Designing a minibinder against an actinobacterial integration host factor

How can a small helical protein hold a surface that mixes hydroxyl groups, nonpolar side chains and many positive charges? The site on this target, the actinobacterial-type integration host factor from Atopobiaceae, presents that problem. All structures and binding effects described here come from prediction, not experiment.

Target (possibly one domain of the protein): MAGELRHISSSEVARELALRSAEARRATKRFKESIARGEVGVEEAFDSPLVARVRVVSFLQCFRGIGPTIANDFMSQAHVAPDRRVGGLGPHQREKLVDLVGRVLERQR

Starting binder, 84 residues: SVEAGIADIEEGLNIFEGALKLFQPNEDIEPYFTSLRILKEQLEAIAEKASGEQRKRMEPFFAQIESFFEELEAKKAAQEAAAA

The two are predicted to dock like this:
Amino acid sequence: MAGELRHISSSEVARELALRSAEARRATKRFKESIARGEVGVEEAFDSPLVARVRVVSFLQCFRGIGPTIANDFMSQAHVAPDRRVGGLGPHQREKLVDLVGRVLERQR
Amino acid sequence: SVEAGIADIEEGLNIFEGALKLFQPNEDIEPYFTSLRILKEQLEAIAEKASGEQRKRMEPFFAQIESFFEELEAKKAAQEAAAA
């Protein structure tokens, strides 16, 4: 929606919302897939707005080599609540998780 | 015309409902609020021009919008509770 003075029909408003939402979902999905392929740096992944609302436990599992057991272990080590979202991580929690994930990825070379 | 406006609002609400059914918990809810407020404003504008009979036909759309607001508030509260 532009901030312009114009008439937009109700069906156009709703259609624009539907398209915007679908595009956002696809962008997040593509970003998670690029993490899995190793195309995104670990810090870049943590800082992306595309995953800010994703639960940390789910986000960690996007990285190759990290399943549910490892993800939960990392969250325990970083003192992250089970339902925390990526955007809600404190700086020390983020740094700890970045380090732990980085170590996993280094072993996979 | 008023009748064209009523038809357009009905289509808009149906499309909105479909979009809301696809909403994921990790999505931003605020665009849904913004769009629904616009739909409500458009419905109200048409109701001001409508006959009494036309306004009676529009009553379900007002109720539907209020139901959607309630659903959006619930989804927003759930997102905020999960972040706490």

Each variant is compared with the baseline, the best design so far. Mutations are always in the binder, and target residues are identified as such.

1. What happens on changing glutamate 11 to tyrosine in the first helix? Result: Predicted affinity is much lower, with no reliable binding pose. Glu11 lies against the target's Ser11 and forms a salt bridge with its Arg15, a charge pairing that neutral tyrosine cannot supply.

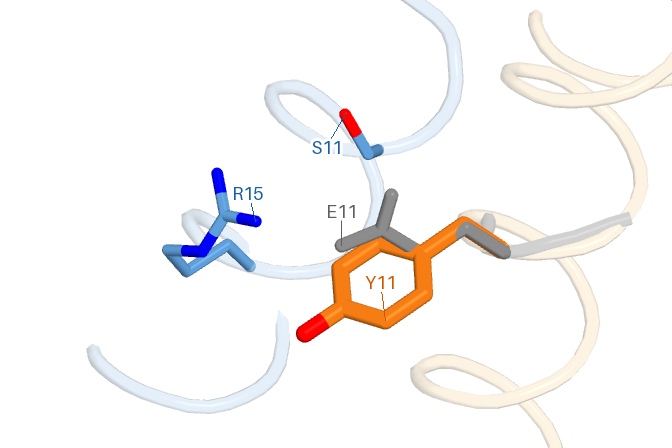
Glutamate 11 to tyrosine, overlaid on the baseline pose near target Ser11 and Arg15, with the old side chain gray, the new orange and target residues blue. Dashes in these pictures mark polar contacts in a single prediction; the description keeps to bonds found in a majority of the models.

2. How does aspartate 8 to histidine fare with glutamine 42 to threonine? Result: The variant ranks far lower and cannot be placed confidently. Asp8, in the first helix, hydrogen-bonds to the backbones and side chains of target Ser10 and Ser11. Gln42, in the second, bonds to target Ser10 and the backbone of target Ile8. Either mutation could disrupt this network.

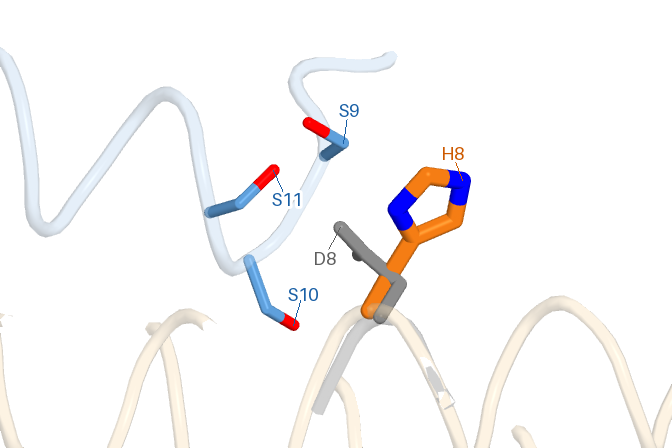
Aspartate 8 to histidine, overlaid on the baseline pose near target Ser9, Ser10 and Ser11.

3. What about aspartate 8 to serine, asparagine 26 to aspartate and alanine 82 to tryptophan? Result: The calculation strongly disfavors them, leaving the pose uncertain. Serine lacks Asp8's charge and reach, but the cause is not isolated: loop residue Asn26 rests on target Arg53 and Val54, and Ala82 grazes the target's loops.

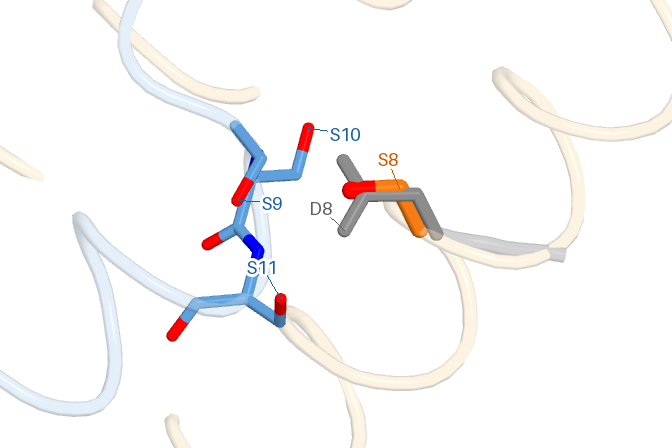
Aspartate 8 to serine, overlaid on the baseline pose near target Ser9, Ser10 and Ser11.

4. What does proline 31 to glutamate do in the second helix? Result: It ranks lower. Packing against target Arg20 becomes a salt bridge, and binder Glu27 gains a hydrogen bond to target Ser21. These apparent gains do not explain the decline.

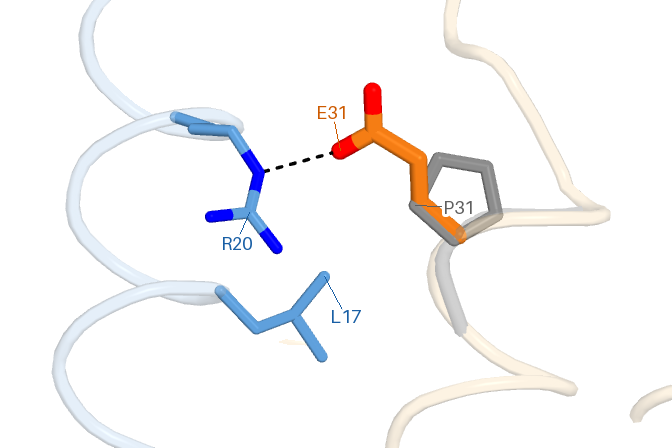
Proline 31 to glutamate near target Leu17 and Arg20, with the old binder overlaid on the new pose.

5. How does glutamate 11 to leucine compare? Result: It is predicted to destabilize the complex greatly, and no dependable pose emerges. Leucine offers nonpolar packing but no charge for target Arg15.

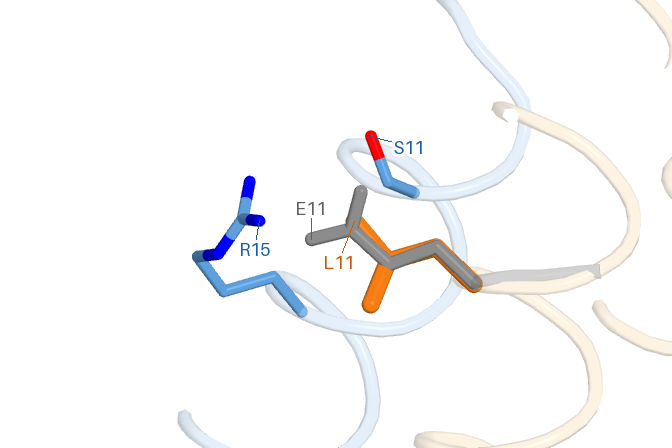
Glutamate 11 to leucine, overlaid on the baseline pose near target Ser11 and Arg15.

6. What follows from phenylalanine 23 to arginine, serine 35 to leucine and alanine 81 to lysine? Result: Predicted affinity falls sharply, and placement is unreliable. Phe23 and Ala81 make only marginal contacts, while Ser35 rests on target Leu17. Extra positive charge near an arginine-rich surface, or crowding at position 35, could be responsible.

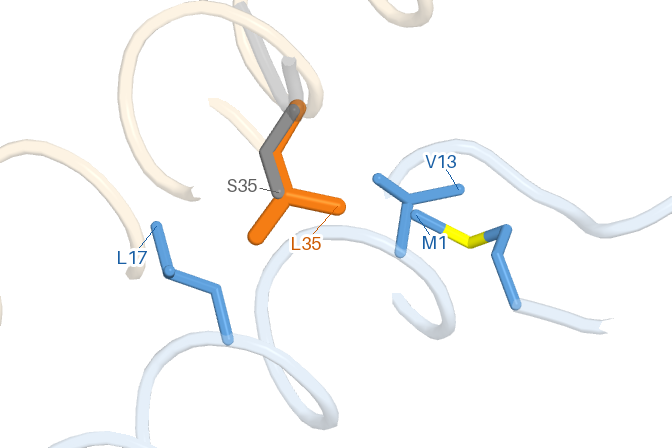
Serine 35 to leucine, overlaid on the baseline pose near target Met1, Val13 and Leu17.

7. What if glutamate 11 to leucine accompanies proline 31 to valine? Result: The variant ranks lower. Leu11 still touches target Ser11 but loses the Arg15 bridge, and Val31 takes over the contact with target Arg20. The binder's loop gains contacts as its first helix loses some. The decline is milder than with Leu11 alone, so the bridge appears helpful but not indispensable for docking.

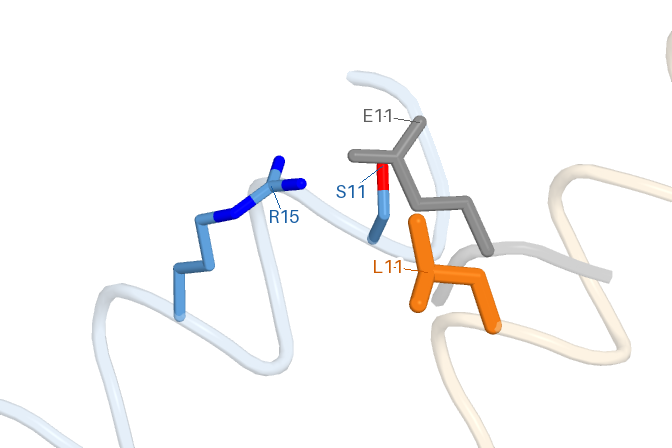
Glutamate 11 to leucine beside target Ser11 and Arg15.

8. How do aspartate 8 to glutamate, isoleucine 9 to methionine and alanine 81 to aspartate fare? Result: They are heavily disfavored by the calculation, with no trustworthy pose. Ile9 and Ala81 are peripheral. Glutamate keeps Asp8's charge, but its extra length may misplace the carboxylate among the target's serines.

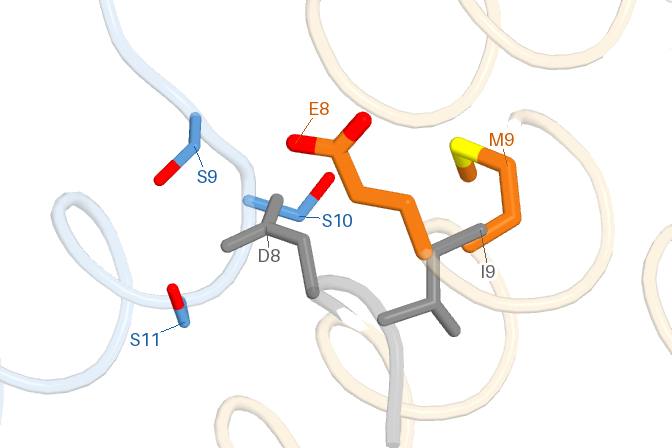
Aspartate 8 to glutamate and isoleucine 9 to methionine near target Ser9, Ser10 and Ser11.

9. What is the effect of glutamate 27 to tyrosine with isoleucine 38 to arginine? Result: Predicted affinity is far lower and the docking is unresolved. Loop residue Glu27 can no longer form its salt bridge with target Arg25, and a charged side chain replaces Ile38's nonpolar contact with target Val13. Either change may contribute.

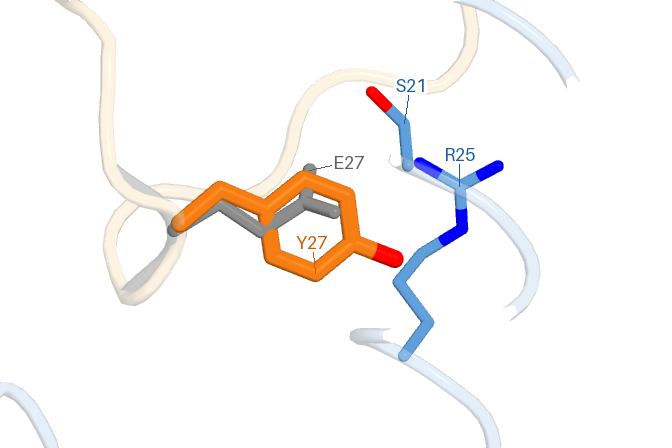
Glutamate 27 to tyrosine, overlaid on the baseline pose near target Ser21 and Arg25.

10. What about aspartate 8 to glycine, glutamate 11 to asparagine and phenylalanine 23 to methionine? Result: The combination ranks much lower, without a convincing pose. It removes the acids facing the target's serines and Arg15, a likelier cause than altering Phe23's slight contact with target Arg25.

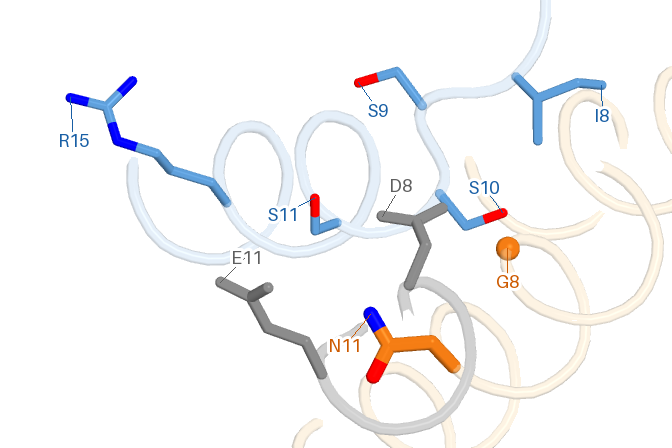
Aspartate 8 to glycine and glutamate 11 to asparagine near target Ile8, Ser9, Ser10, Ser11 and Arg15.

11. How does the binder respond to aspartate 8 to asparagine, aspartate 28 to asparagine and proline 31 to glutamine? Result: Strong destabilization is predicted, and the pose is uncertain. Asparagine preserves aspartate's size but drops its charge, here beside both the target's serines and its Arg53. Pro31's contact with target Arg20 is also at stake, so the effects cannot be separated.

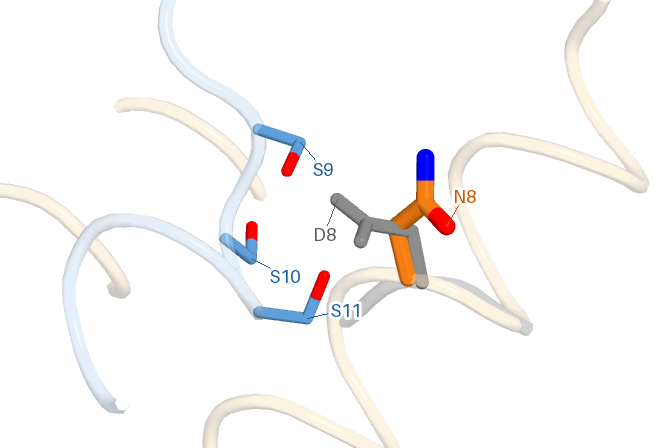
Aspartate 8 to asparagine, overlaid on the baseline pose near target Ser9, Ser10 and Ser11.

12. What does aspartate 28 to valine do in the loop? Result: It ranks far lower and yields no reliable complex. Asp28 only brushes target Arg53, so direct contacts explain little. Longer-range attraction or the loop's shape may matter.

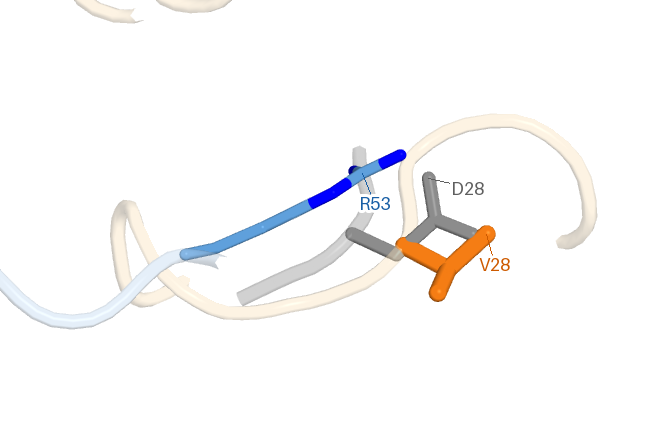
Aspartate 28 to valine beside target Arg53.

13. What happens with aspartate 8 to glutamate plus glutamate 11 to alanine? Result: Predicted affinity drops steeply, with no settled pose. The acid facing the target's serines lengthens while the partner for its Arg15 disappears, plausibly weakening the first helix's hold.

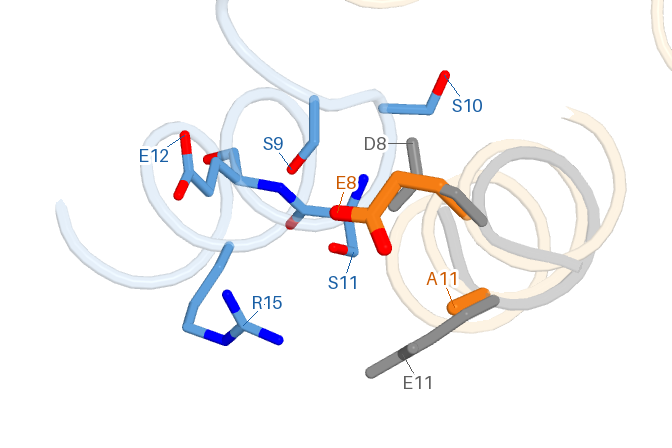
Aspartate 8 to glutamate and glutamate 11 to alanine, overlaid on the baseline pose near target Ser9 through Glu12 and Arg15.

14. How does asparagine 26 to aspartate fare with serine 35 to threonine? Result: The pair is favored by the calculation and becomes the baseline. Asp26 keeps the packing on target Arg53 and Val54 and adds a salt bridge to target Lys32. Thr35, with its extra methyl, touches target Val13 as well as Leu17. Either gain may offset the loss of Asp8's bond to the target Ser10 side chain and Pro31's contact with target Arg20.

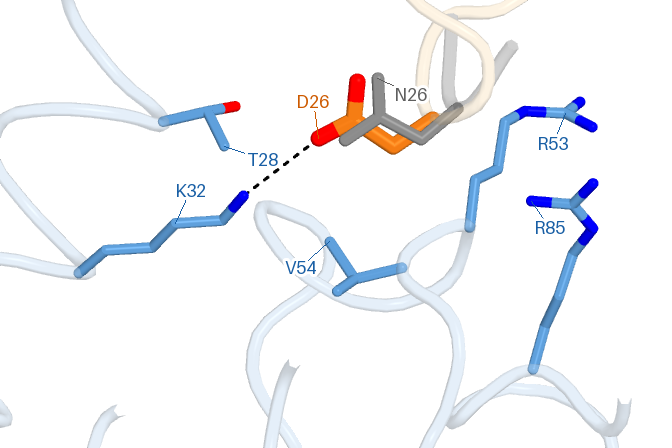
Asparagine 26 to aspartate among target Thr28, Lys32, Arg53, Val54 and Arg85.

15. What follows from aspartate 8 to tryptophan, glycine 12 to proline and phenylalanine 23 to tyrosine? Result: The variant ranks much lower and cannot be docked with confidence. Tryptophan cannot reproduce Asp8's hydrogen bonds, and proline may distort the first helix where Gly12 skims target Ser10, Ser11 and Ala14. Position 23's share is unknown.

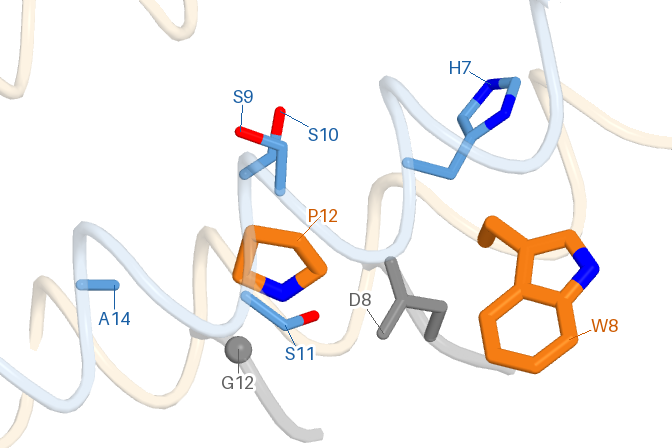
Aspartate 8 to tryptophan and glycine 12 to proline near target His7, Ser9, Ser10, Ser11 and Ala14.

16. What about aspartate 26 to asparagine with glutamine 79 to arginine? Result: Predicted affinity is lower. Asn26 retains its packing but loses the bridge to target Lys32. In the third helix, Gln79 only grazes target Arg85, whereas Arg79 brings a like charge near target Arg53. Both changes probably worsen the charge match.

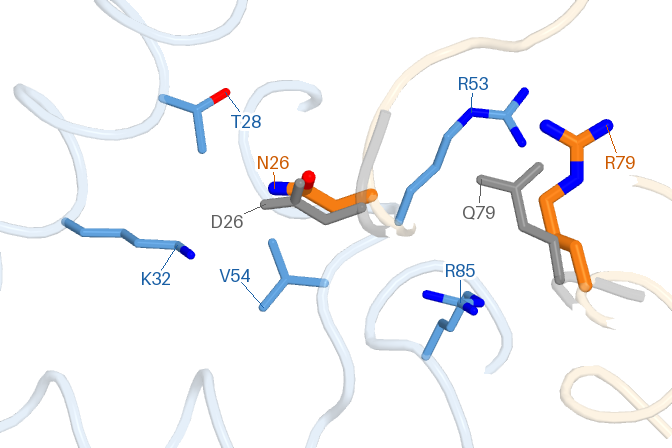
Aspartate 26 to asparagine and glutamine 79 to arginine near target Thr28, Lys32, Arg53, Val54 and Arg85.

17. What does proline 25 to aspartate do in the loop? Result: It is predicted to stabilize the complex and is carried forward. The backbone hydrogen bond to target Arg85 remains, while the new carboxylate forms salt bridges with target Arg55 and Arg85. As the only mutation, it earns the credit, probably through this charge pairing.

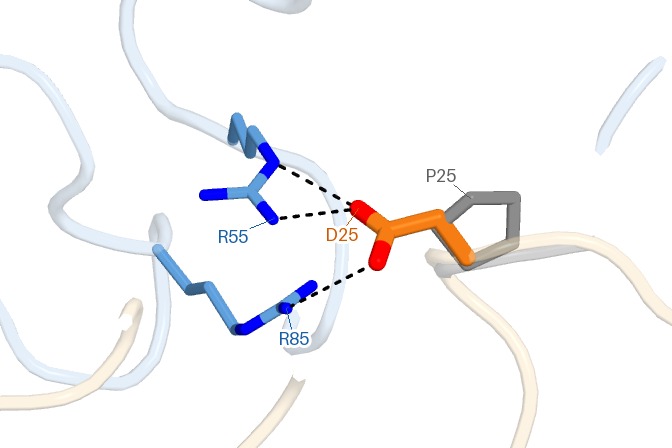
Proline 25 to aspartate beside target Arg55 and Arg85.

18. How do glycine 12 to histidine, glutamate 27 to aspartate and glutamine 42 to threonine compare? Result: The calculation disfavors them strongly and finds no secure pose. Histidine may crowd Gly12's position near the target's serines. The shorter Asp27 may fall short of target Arg25, and Thr42 of target Ile8 and Ser10.

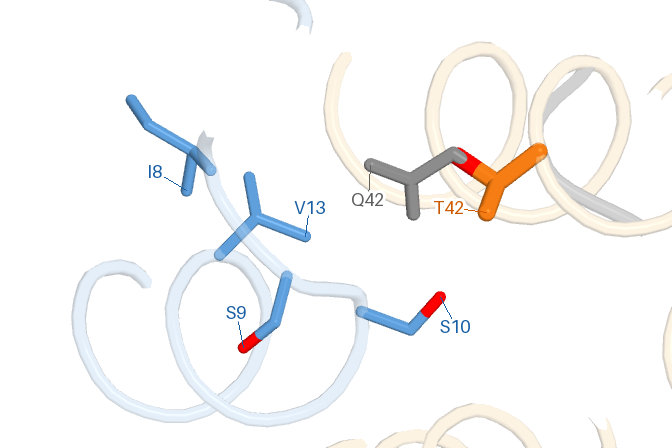
Glutamine 42 to threonine, overlaid on the baseline pose near target Ile8, Ser9, Ser10 and Val13.

19. What happens with glutamate 27 to glutamine, leucine 39 to threonine and glutamine 79 to serine? Result: Predicted affinity is higher, and all three are kept. Gln27 trades the salt bridge for hydrogen bonds to target Arg25 and the backbone of target Ser21. Ser79 bonds to target Arg85, while Thr39 largely gives up Leu39's packing on target Ser10. Binder Asp8 gains a bond to target Ser9, and Gln42 loses one to the Ser10 side chain. No mutation can be credited separately.

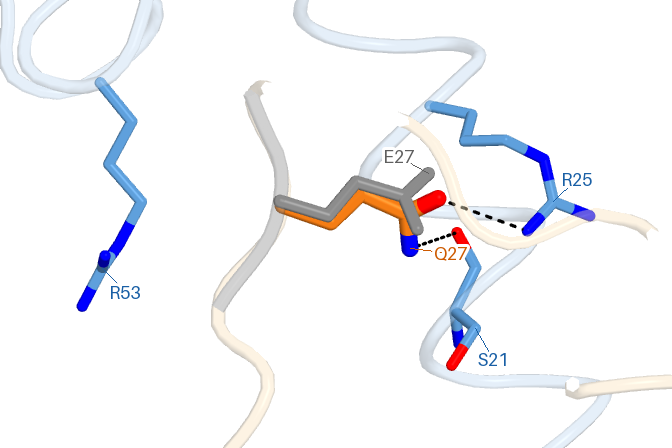
Glutamate 27 to glutamine near target Ser21, Arg25 and Arg53.

Variant 19 is the best design, ranking far above the start with a confidently predicted interface. It carries Asp25, Asp26, Gln27, Thr35, Thr39 and Ser79.

Final binder: SVEAGIADIEEGLNIFEGALKLFQDDQDIEPYFTTLRITKEQLEAIAEKASGEQRKRMEPFFAQIESFFEELEAKKAASEAAAA

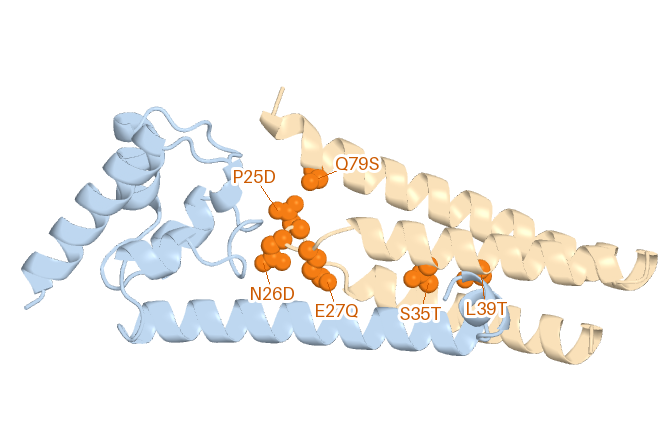
The final complex, with the target pale blue, the binder pale orange and side chains that differ from the start as orange spheres.

The predictions favor acids placed precisely against this target. In the first helix, Asp8 bonds to the target's Ser9 to Ser11 stretch, and Glu11 pairs with its Arg15. In the loop, Asp25 meets target Arg55 and Arg85, Asp26 meets target Lys32, and Asp28 now forms a salt bridge with target Arg53. Neutral hydrogen bonding comes from binder Gln27, Tyr32, Gln42 and Ser79. Binder Ile15, Phe16, Ala19, Thr35 and Ile38 cover the target's nonpolar Val13, Ala14, Leu17 and Ala18.

The calculations argue against removing the acid at binder position 11 or 28. They also caution against replacing Asp8, shortening Gln42, enlarging Gly12 or adding positive charge, although those changes appear only in combinations. A salt bridge alone is no guarantee: the variant gaining one at position 31 ranks lower, while the one trading it for hydrogen bonds at position 27 ranks higher.